# Reshaping a nanobody against a streptococcal DUF1934 protein

The target is a DUF1934 domain-containing protein from Streptococcus: MQIHLRNEIDLDGQREVIDQTHPVDVTEKNGFSYFIFVNEEKERVVIKCNDQELIMTRFSSPKSVLRFHREVQALVTIPTPMGIQHFMTKTSKFIFDKTNHSIKLDYVLKQPDSESQNIFAKYQLELTWF

The starting nanobody (both chains are numbered sequentially): QVQLVESGGGLVQAGGSLRLSCAASGRTFRIAIMGWFRQAPGKEREFVAAIRLRGDITYYADSVKGRFTISRDNAKNTVYLQMNSLKPEDTAVYYCAAVELLLEGSGLEFRYYWGQGTQVTVSS

The two are predicted to dock like this:
């Protein structure tokens, strides 16, 4: 089974497309779907999702956790040489279609609520598995 | 591909000031954070200062707080390090660094870029 990830990124009017395919293990447990693959950096990636939220964990040192929720903003932590950085995702489209084997997210990456409404980037992410 | 070029290093007397510049070029639109590290002879590279390019949030190592100021040019992908009240202990090669944020098939990724460094020498 393969997972195809396509992300269209809009940064200040400049558009870029990221498009990748990996072998994937798909399982279901306790109402969640799990997608497990190894990235190009040879790190394990686990995507955990249901109809309300998606959590993507990359097992780096330290690990990276990206969260999306249909209705609320979600915290993102990113390890950097300059320390762990905190951002928020605000998701405007969240579609989990098990029948057609697709997940579609439209979201923005922004600063935490207490600091600013500055948007870092706009994203359109599509996941398909087959 | 991002390239970082530092400038503004040199020789200065203790108590003096220098201003370092780092210009980013290439595919710079995904750069989220820029900053400075330094490495003295025989020591490990250490963090000095960083700035998040959206929101202009700054971070400083304790050893430089109150003496160094990081800033950026809004019209360019250029950051500055204003170094005041310099001490002999500040003598090092200063490296610019940048963090690129990217979402791809492996999750949210970041990549690091390093400049080639600029020498700062503080004489007593």
């Amino acid at each position: 089974m393969q997972i195809h990830l396509r992300n269209e990124i809009d940064l200040d009017g400049q558009r870029e497309v990221i498009d990748q395919t990996h072998p994937v293990d798909v399982t279901e447990k306790n109402g969640f779907s799990y997608f497990i693959f190894v990235n190009e950096e040879k790190e394990r990636v686990v995507i955990k999702c249901n109809d309300q939220e998606l959590i993507m964990t990359r097992f780096s040192s330290p690990k990276s956790v990206l969260r999306f929720h249909r209705e609320v903003q979600a915290l993102v932590t990113i390890p950097t040489p300059m320390g762990i950085q905190h951002f928020m995702t605000k998701t405007s489209k969240f579609i989990f279609d098990k029948t057609n084997h697709s997940i579609k997210l439209d979201y923005v990456l922004k600063q935490p609520d207490s600091e600013s409404q500055n948007i870092f980037a706009k994203y359109q992410l599509e996941l398909t598995w087959f | 591909q991002v390239q970082l070029v530092e400038s503004g290093g040199g020789l200065v007397q203790a108590g003096g000031s220098l201003r370092l510049s780092c210009a980013a070029s290439g595919r710079t639109f995904r750069i989220a954070i820029m900053g400075w590290f330094r490495q003295a002879p025989g020591k490990e590279r250490e963090f000095v200062a960083a700035i998040r390019l959206r929101g202009d949030i700054t971070y400083y190592a304790d050893s430089v707080k109150g003496r160094f100021t990081i800033s950026r040019d809004n019209a360019k992908n250029t950051v500055y390090l204003q170094m005041n009240s310099l001490k002999p202990e500040d003598t090092a090669v200063y490296y610019c660094a940048a963090v690129e944020l990217l979402l791809e098939g492996s999750g949210l990724e970041f990549r690091y870029y390093w400049g080639q460094g600029t020498q700062v020498t503080v004489s007593s």

Every structure and outcome here is a computer prediction, not a lab measurement.

## Arg54→Gln

Arg54 sits in the binder's CDR2, with no known contacts because the starting design cannot be placed reliably on the target. With Gln there, the target is predicted to be engaged about as well as before. The placement remains uncertain, and Arg stays.

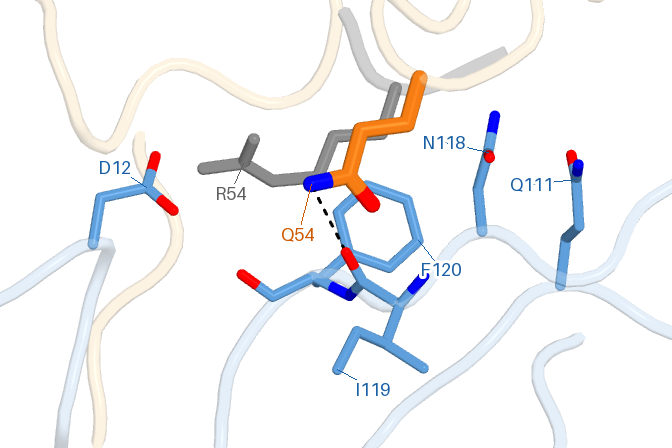
Arg54→Gln near target Asp12 and Phe120, with the old side chain gray, the new one orange and target residues blue. These views use one predicted model apiece and draw its polar contacts as dashes; only those that persist from model to model count as bonds in the text.

## Leu101→Ile

Leu101, in CDR3, likewise has no dependable contacts. Its isomer Ile moves predicted binding neither up nor down. The new side chain only grazes target Leu109 and is not kept.

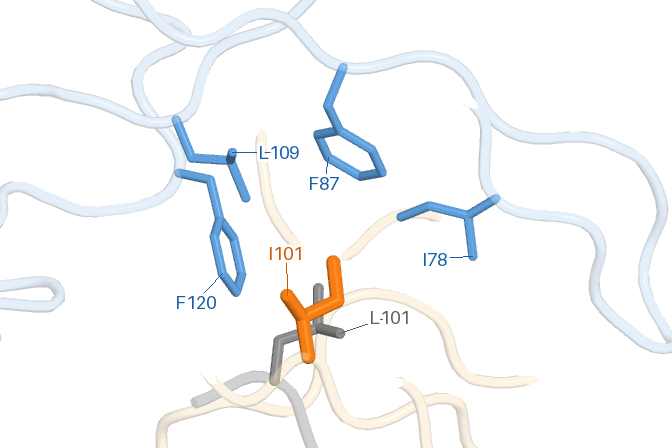
Leu101→Ile near target Phe87 and Leu109.

## Leu101→Ala

Trimming the same leucine to a methyl group gives a variant predicted to bind less tightly than the starting design. Lost hydrophobic bulk may be the reason, though neither complex is modelled well enough to tell.

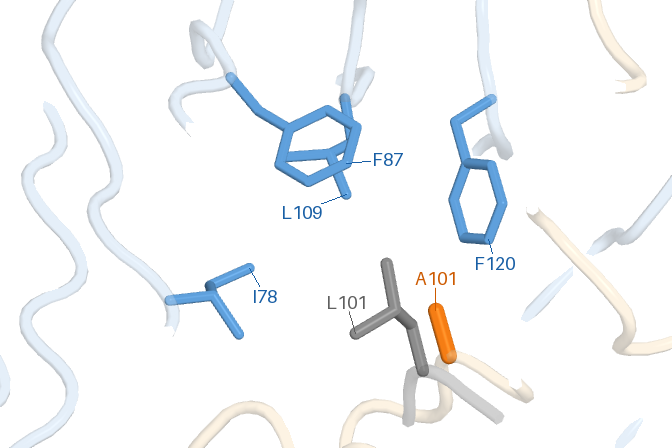
Leu101→Ala near target Ile78 and Phe87.

## Arg52→Leu/Leu101→Phe

This variant removes a CDR2 charge and makes position 101 aromatic, both at sites without established contacts. Binding is expected to be neither stronger nor weaker. The pose is still unresolved, and the starting design remains the best so far.

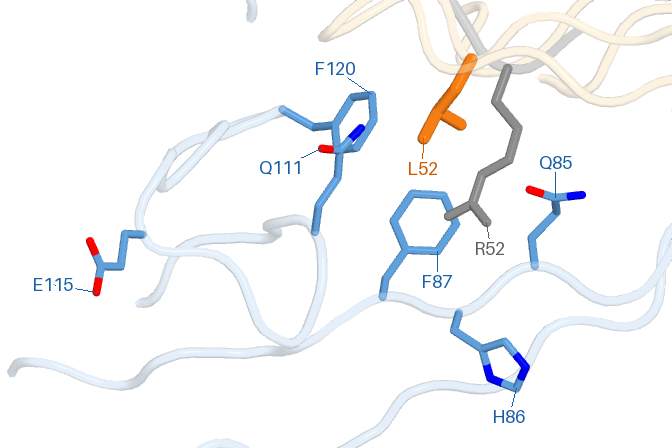
Arg52→Leu near target Gln85 and Gln111.

## Glu104→Asp

Glu104, another CDR3 residue without a clear partner, is shortened by one carbon. This strengthens predicted binding and is carried forward. Asp104 rests against target Ile18 and forms a salt bridge with target Arg58. The charge is unchanged, so the shorter reach probably positions it better.

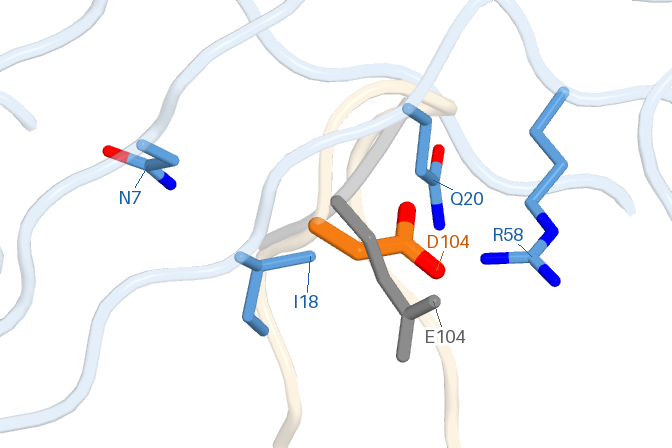
Glu104→Asp near target Ile18 and Arg58.

## Ala32→Phe

Ala32, in CDR1, touches target Phe120. With Phe in place, the target is predicted to be engaged far better than by the best design so far, and the substitution stays. The ring meets target Ile78, Gln85, Phe87 and Phe120, while binder Leu108 leaves Ile78. It likely fills a mostly hydrophobic patch that alanine cannot cover.

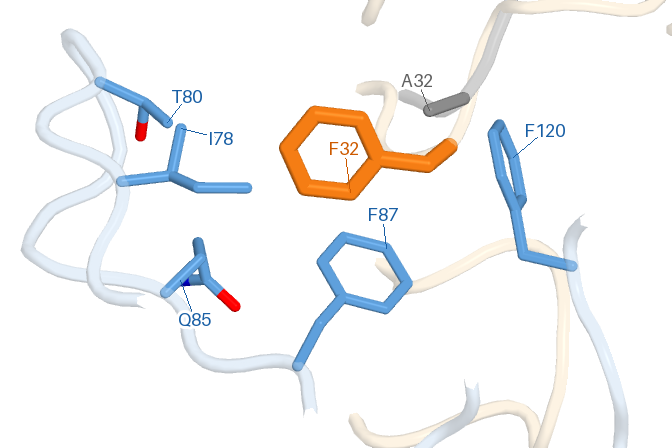
Ala32→Phe near target Ile78, Phe87 and Phe120.

## Leu103→Ile

Leu103, in CDR3, lies against target Leu66 and Tyr123. Ile shifts predicted binding upward and joins the design. It has the same partners, but binder Leu101 now reaches target Leu109. Branching closer to the backbone may help settle the loop.

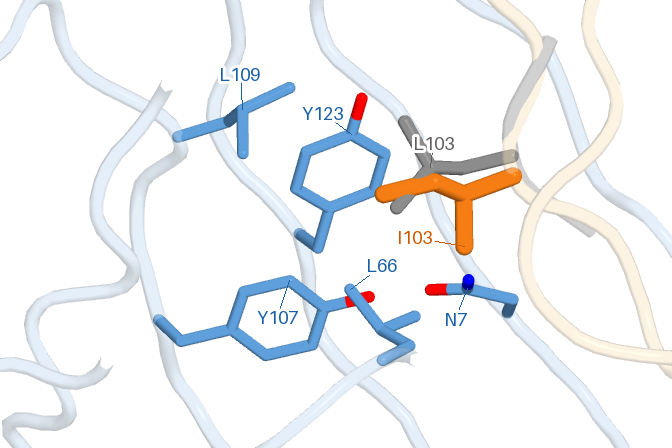
Leu103→Ile near target Leu66 and Tyr123.

## Leu108→Phe

Leu108, also in CDR3, touches target Ser64 and hydrogen-bonds to it through its own backbone. The Phe variant is predicted to bind far less tightly than the best design so far. The ring adds contacts with target Leu66, Val76 and Ile78, but binder Phe32 loses Ile78, Ile103 loses Leu66 and Leu101 loses Leu109. It seems to displace its neighbors.

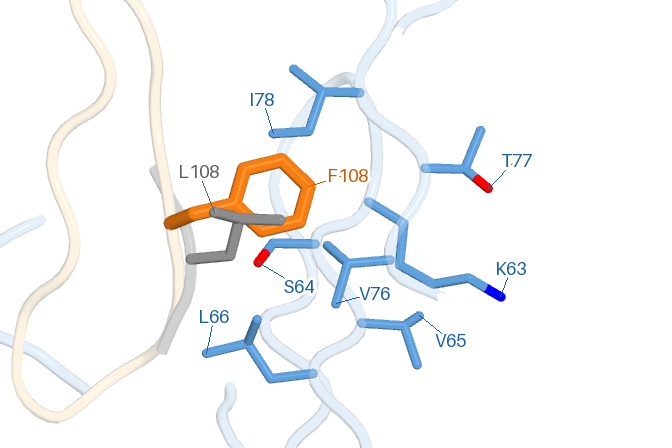
Leu108→Phe near target Leu66, Val76 and Ile78.

## Asp104→Tyr

Here a neutral ring replaces the aspartate that contacts target Ile18 and pairs with Arg58. There is reason to expect much weaker binding. Tyr104 merely brushes target Ile18, Gln20 and Glu41, and binder Ile103 slips off target Leu66. Losing the salt bridge fits the idea that this site needs a short acid.

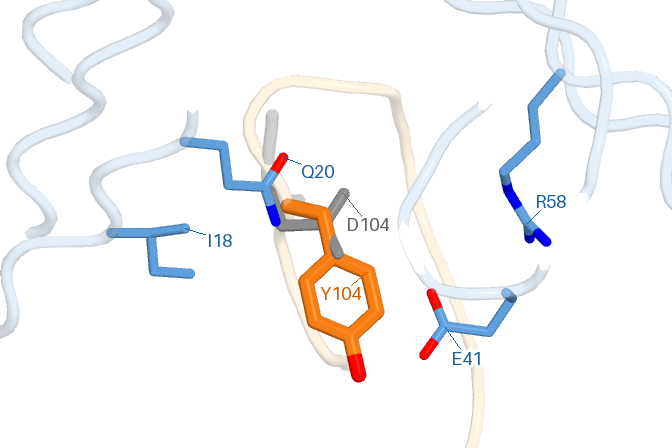
Asp104→Tyr near target Ile18 and Arg58.

## Tyr112→Gln

Tyr112, late in CDR3, hydrogen-bonds to the backbone of target Pro79 and lies against Thr80 and Pro81. Gln leaves predicted binding essentially unchanged and is not adopted. It retains only Pro81, and binder Phe110 loses target Ser64, suggesting that the lost contacts contribute little.

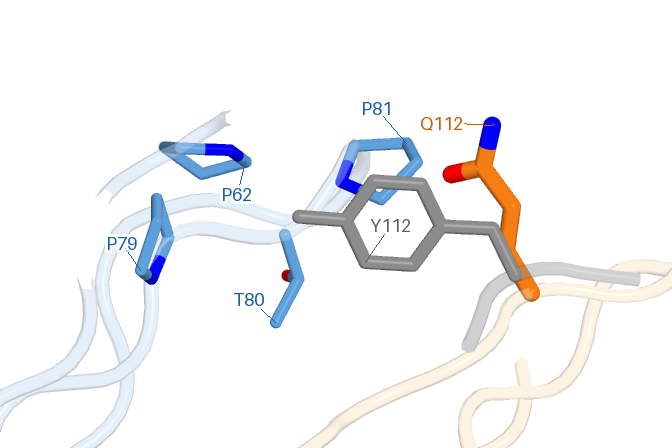
Tyr112→Gln near target Pro79, Thr80 and Pro81.

## Arg52→Ser/Asp104→Glu

Binder Arg52 hydrogen-bonds to target Gln85, Gln111 and the His86 backbone, while Asp104 pairs with target Arg58. With both substitutions, the target is predicted to be engaged far worse, and the model no longer finds a trustworthy pose. Serine is probably too short for arginine's partners, and Glu undoes an earlier gain, but their effects cannot be separated here.

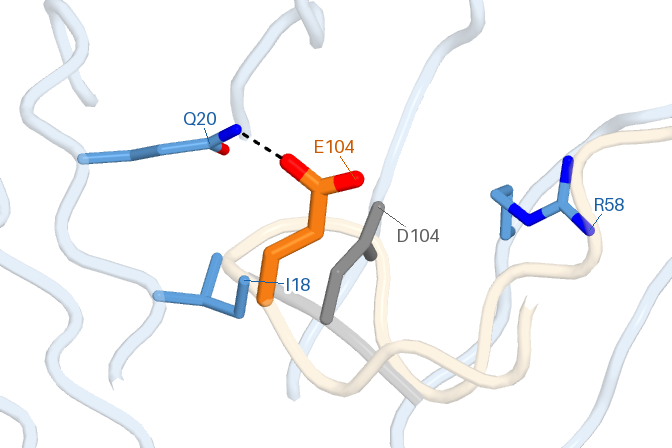
Asp104→Glu near target Ile18, Gln20 and Arg58.

## Ile33→Pro

Ile33, in CDR1, contacts target Met82 and Gln85. Proline sends predicted binding sharply downward. It keeps only Met82, while binder Phe32 loses target Ile78 and Arg52 loses its bonds to Gln85 and His86. Proline's constrained backbone may distort the loop right beside Phe32.

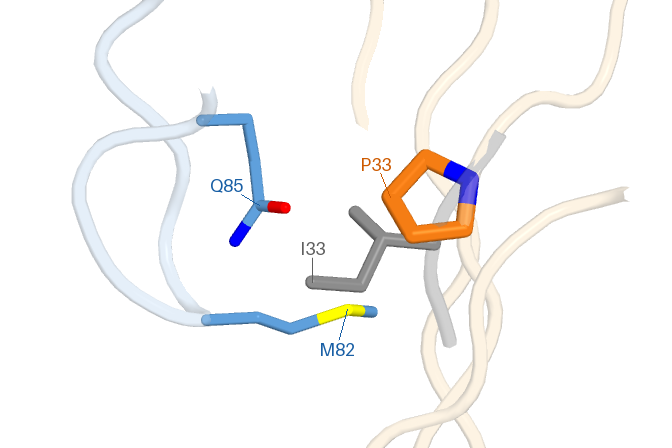
Ile33→Pro near target Met82 and Gln85.

## Phe29→His/Gly55→Asn

Phe29, in CDR1, lies against target Leu11, Gln14 and Glu16, and Gly55, in CDR2, just skims target Asn118. The double variant is predicted to bind more tightly and becomes the best design so far.

His29 keeps Leu11 and Gln14, and Asn55 contacts target Gln111. Binder Leu53 takes over a backbone hydrogen bond to Gln111 from Arg54, and Gly105 gains one to target Gln20. Both new residues may suit their partly polar surroundings, but neither can be credited alone.

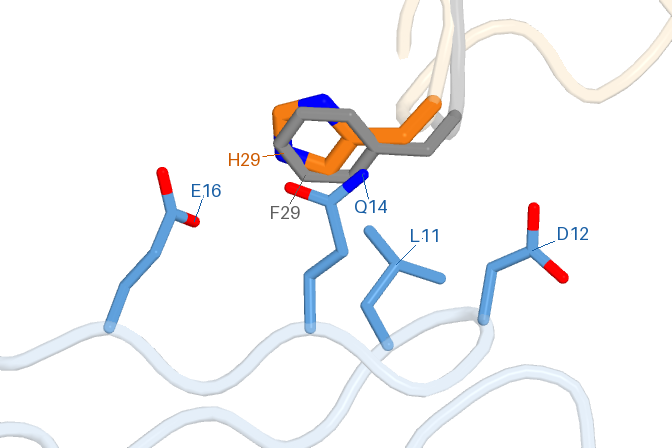
Phe29→His near target Leu11, Gln14 and Glu16.

## Gly107→Leu

Gly107, in CDR3, makes only faint contact with target Met56, Arg58 and Leu66. Leucine is expected to make binding much weaker. It settles against Met56 and Leu66, but binder Phe32 loses target Ile78, Arg52 loses Phe87 and Leu53 loses Gln111. Accommodating a side chain here may shift the whole binder.

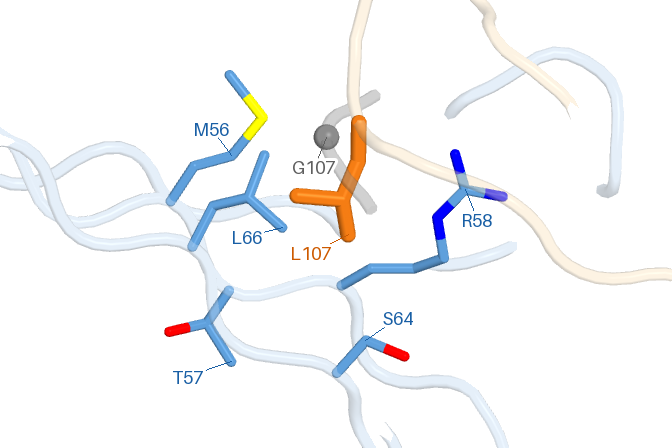
Gly107→Leu near target Met56 and Leu66.

## Leu108→Val

Leu108, still held at target Ser64, now gives way to a smaller residue. Valine weakens predicted binding. It adds a backbone hydrogen bond to target Arg58 and touches Leu66 and Ile78, yet binder Leu101 loses target Leu109. As with Phe, new contacts bring no benefit, perhaps because both substitutions rearrange the loop.

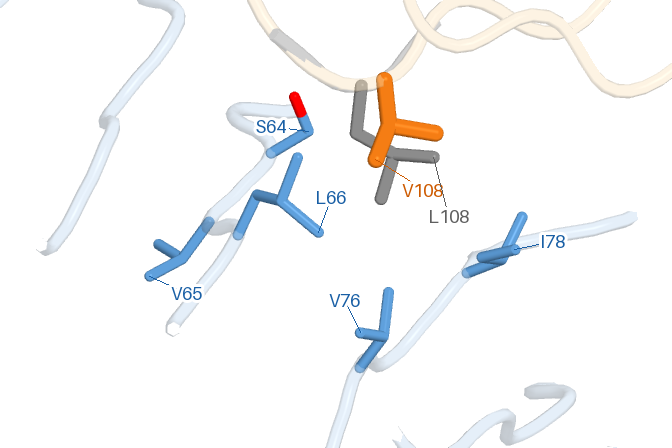
Leu108→Val near target Ser64, Leu66 and Ile78.

## Leu53→Ile

Leu53, in CDR2, hydrogen-bonds to target Gln111 through its backbone. With Ile in place, predicted engagement matches that of the best design so far, so Leu stays. The bond survives, as one might expect when the side chain plays no part in it.

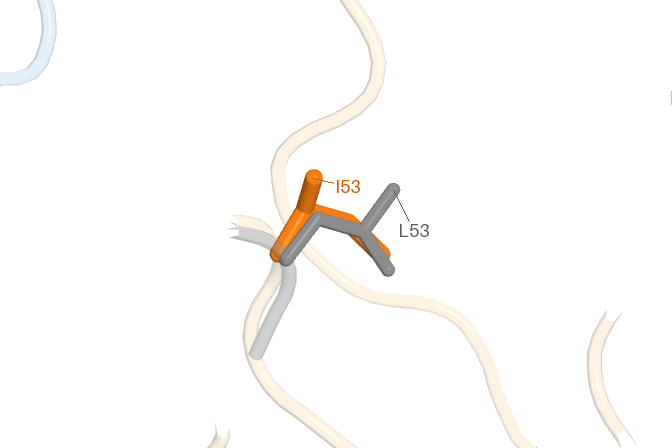
Leu53→Ile, with no target residue close enough to draw.

## Ser106→Tyr

Ser106, in CDR3, hydrogen-bonds to target Asn39 and nestles against it and Arg58. Tyrosine takes predicted binding steeply downward. It reaches target Leu5 and Phe37 and trades the Asn39 bond for bonds to Gln20 and His22. Meanwhile binder His29 loses target Gln14, Phe32 loses Ile78 and Leu53 loses Gln111, suggesting that the ring pushes the other loops out of position.

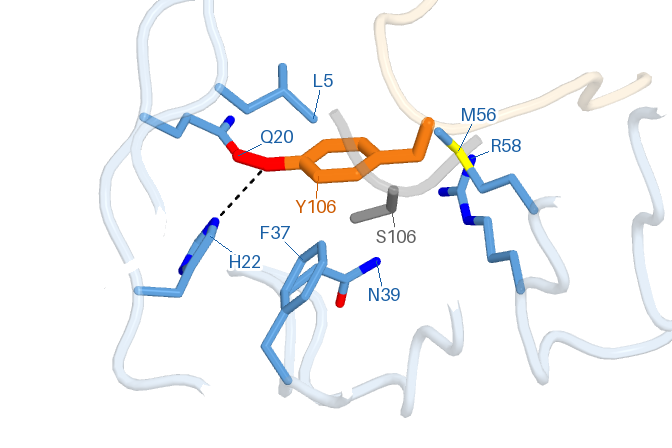
Ser106→Tyr near target Gln20, His22 and Asn39.

## Gly107→Ser

Gly107, lightly touching target Met56, Arg58 and Leu66, receives a small polar side chain. This variant is predicted to bind far less tightly than the best design so far. Ser107 hardly contacts the target, and binder Asp104, Gly105 and Ser106 lose their bonds to target Arg58, Gln20 and Asn39, respectively. Since Leu also does poorly, the loop probably needs glycine's tiny size or backbone freedom.

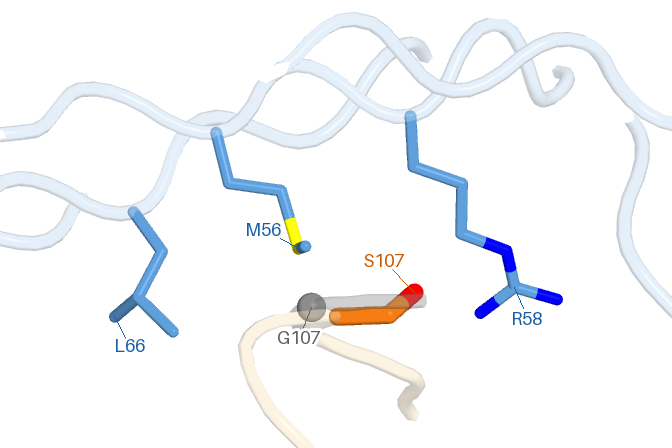
Gly107→Ser near target Met56, Arg58 and Leu66.

## What this target wants from a binder

The best design overall carries Phe29→His/Ala32→Phe/Gly55→Asn/Leu103→Ile/Glu104→Asp. It has a confidently modelled interface and is predicted to bind far better than the start.

Its sequence: QVQLVESGGGLVQAGGSLRLSCAASGRTHRIFIMGWFRQAPGKEREFVAAIRLRNDITYYADSVKGRFTISRDNAKNTVYLQMNSLKPEDTAVYYCAAVELLIDGSGLEFRYYWGQGTQVTVSS

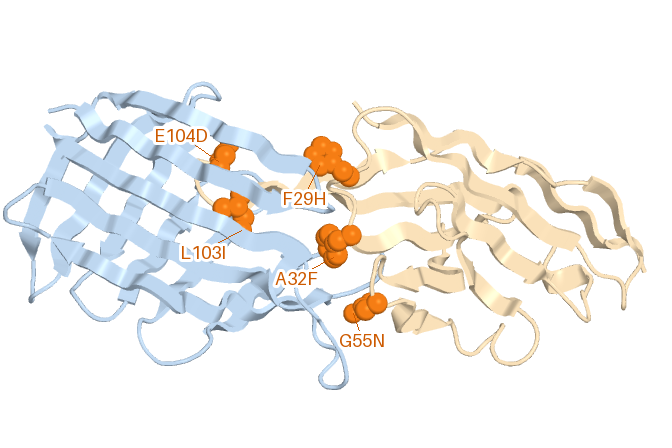
The final complex, with the target pale blue, the binder pale orange and side chains that differ from the start as orange spheres.

The predictions favor an aromatic ring at binder position 32, covering target Ile78, Phe87 and Phe120, with Ile33 next to it. Hydrophobic Leu101 and Ile103 extend this surface toward target Leu109, Leu66 and Tyr123.

Along CDR3, they favor a short acid at 104 for target Arg58, a small hydrogen-bonding residue at 106 for target Asn39, glycine at 107 and leucine at 108. His29 and Asn55 are supported only as a pair, and Arg52's hydrogen bonds look useful but are never tested alone. Positions 53 and 112 tolerate the substitutions tried.

The models argue against proline at 33, side chains at 107 and large rings at 104, 106 or 108. Extra local contacts repeatedly come with weaker predicted binding when established ones are lost, most often that of binder Phe32 with target Ile78.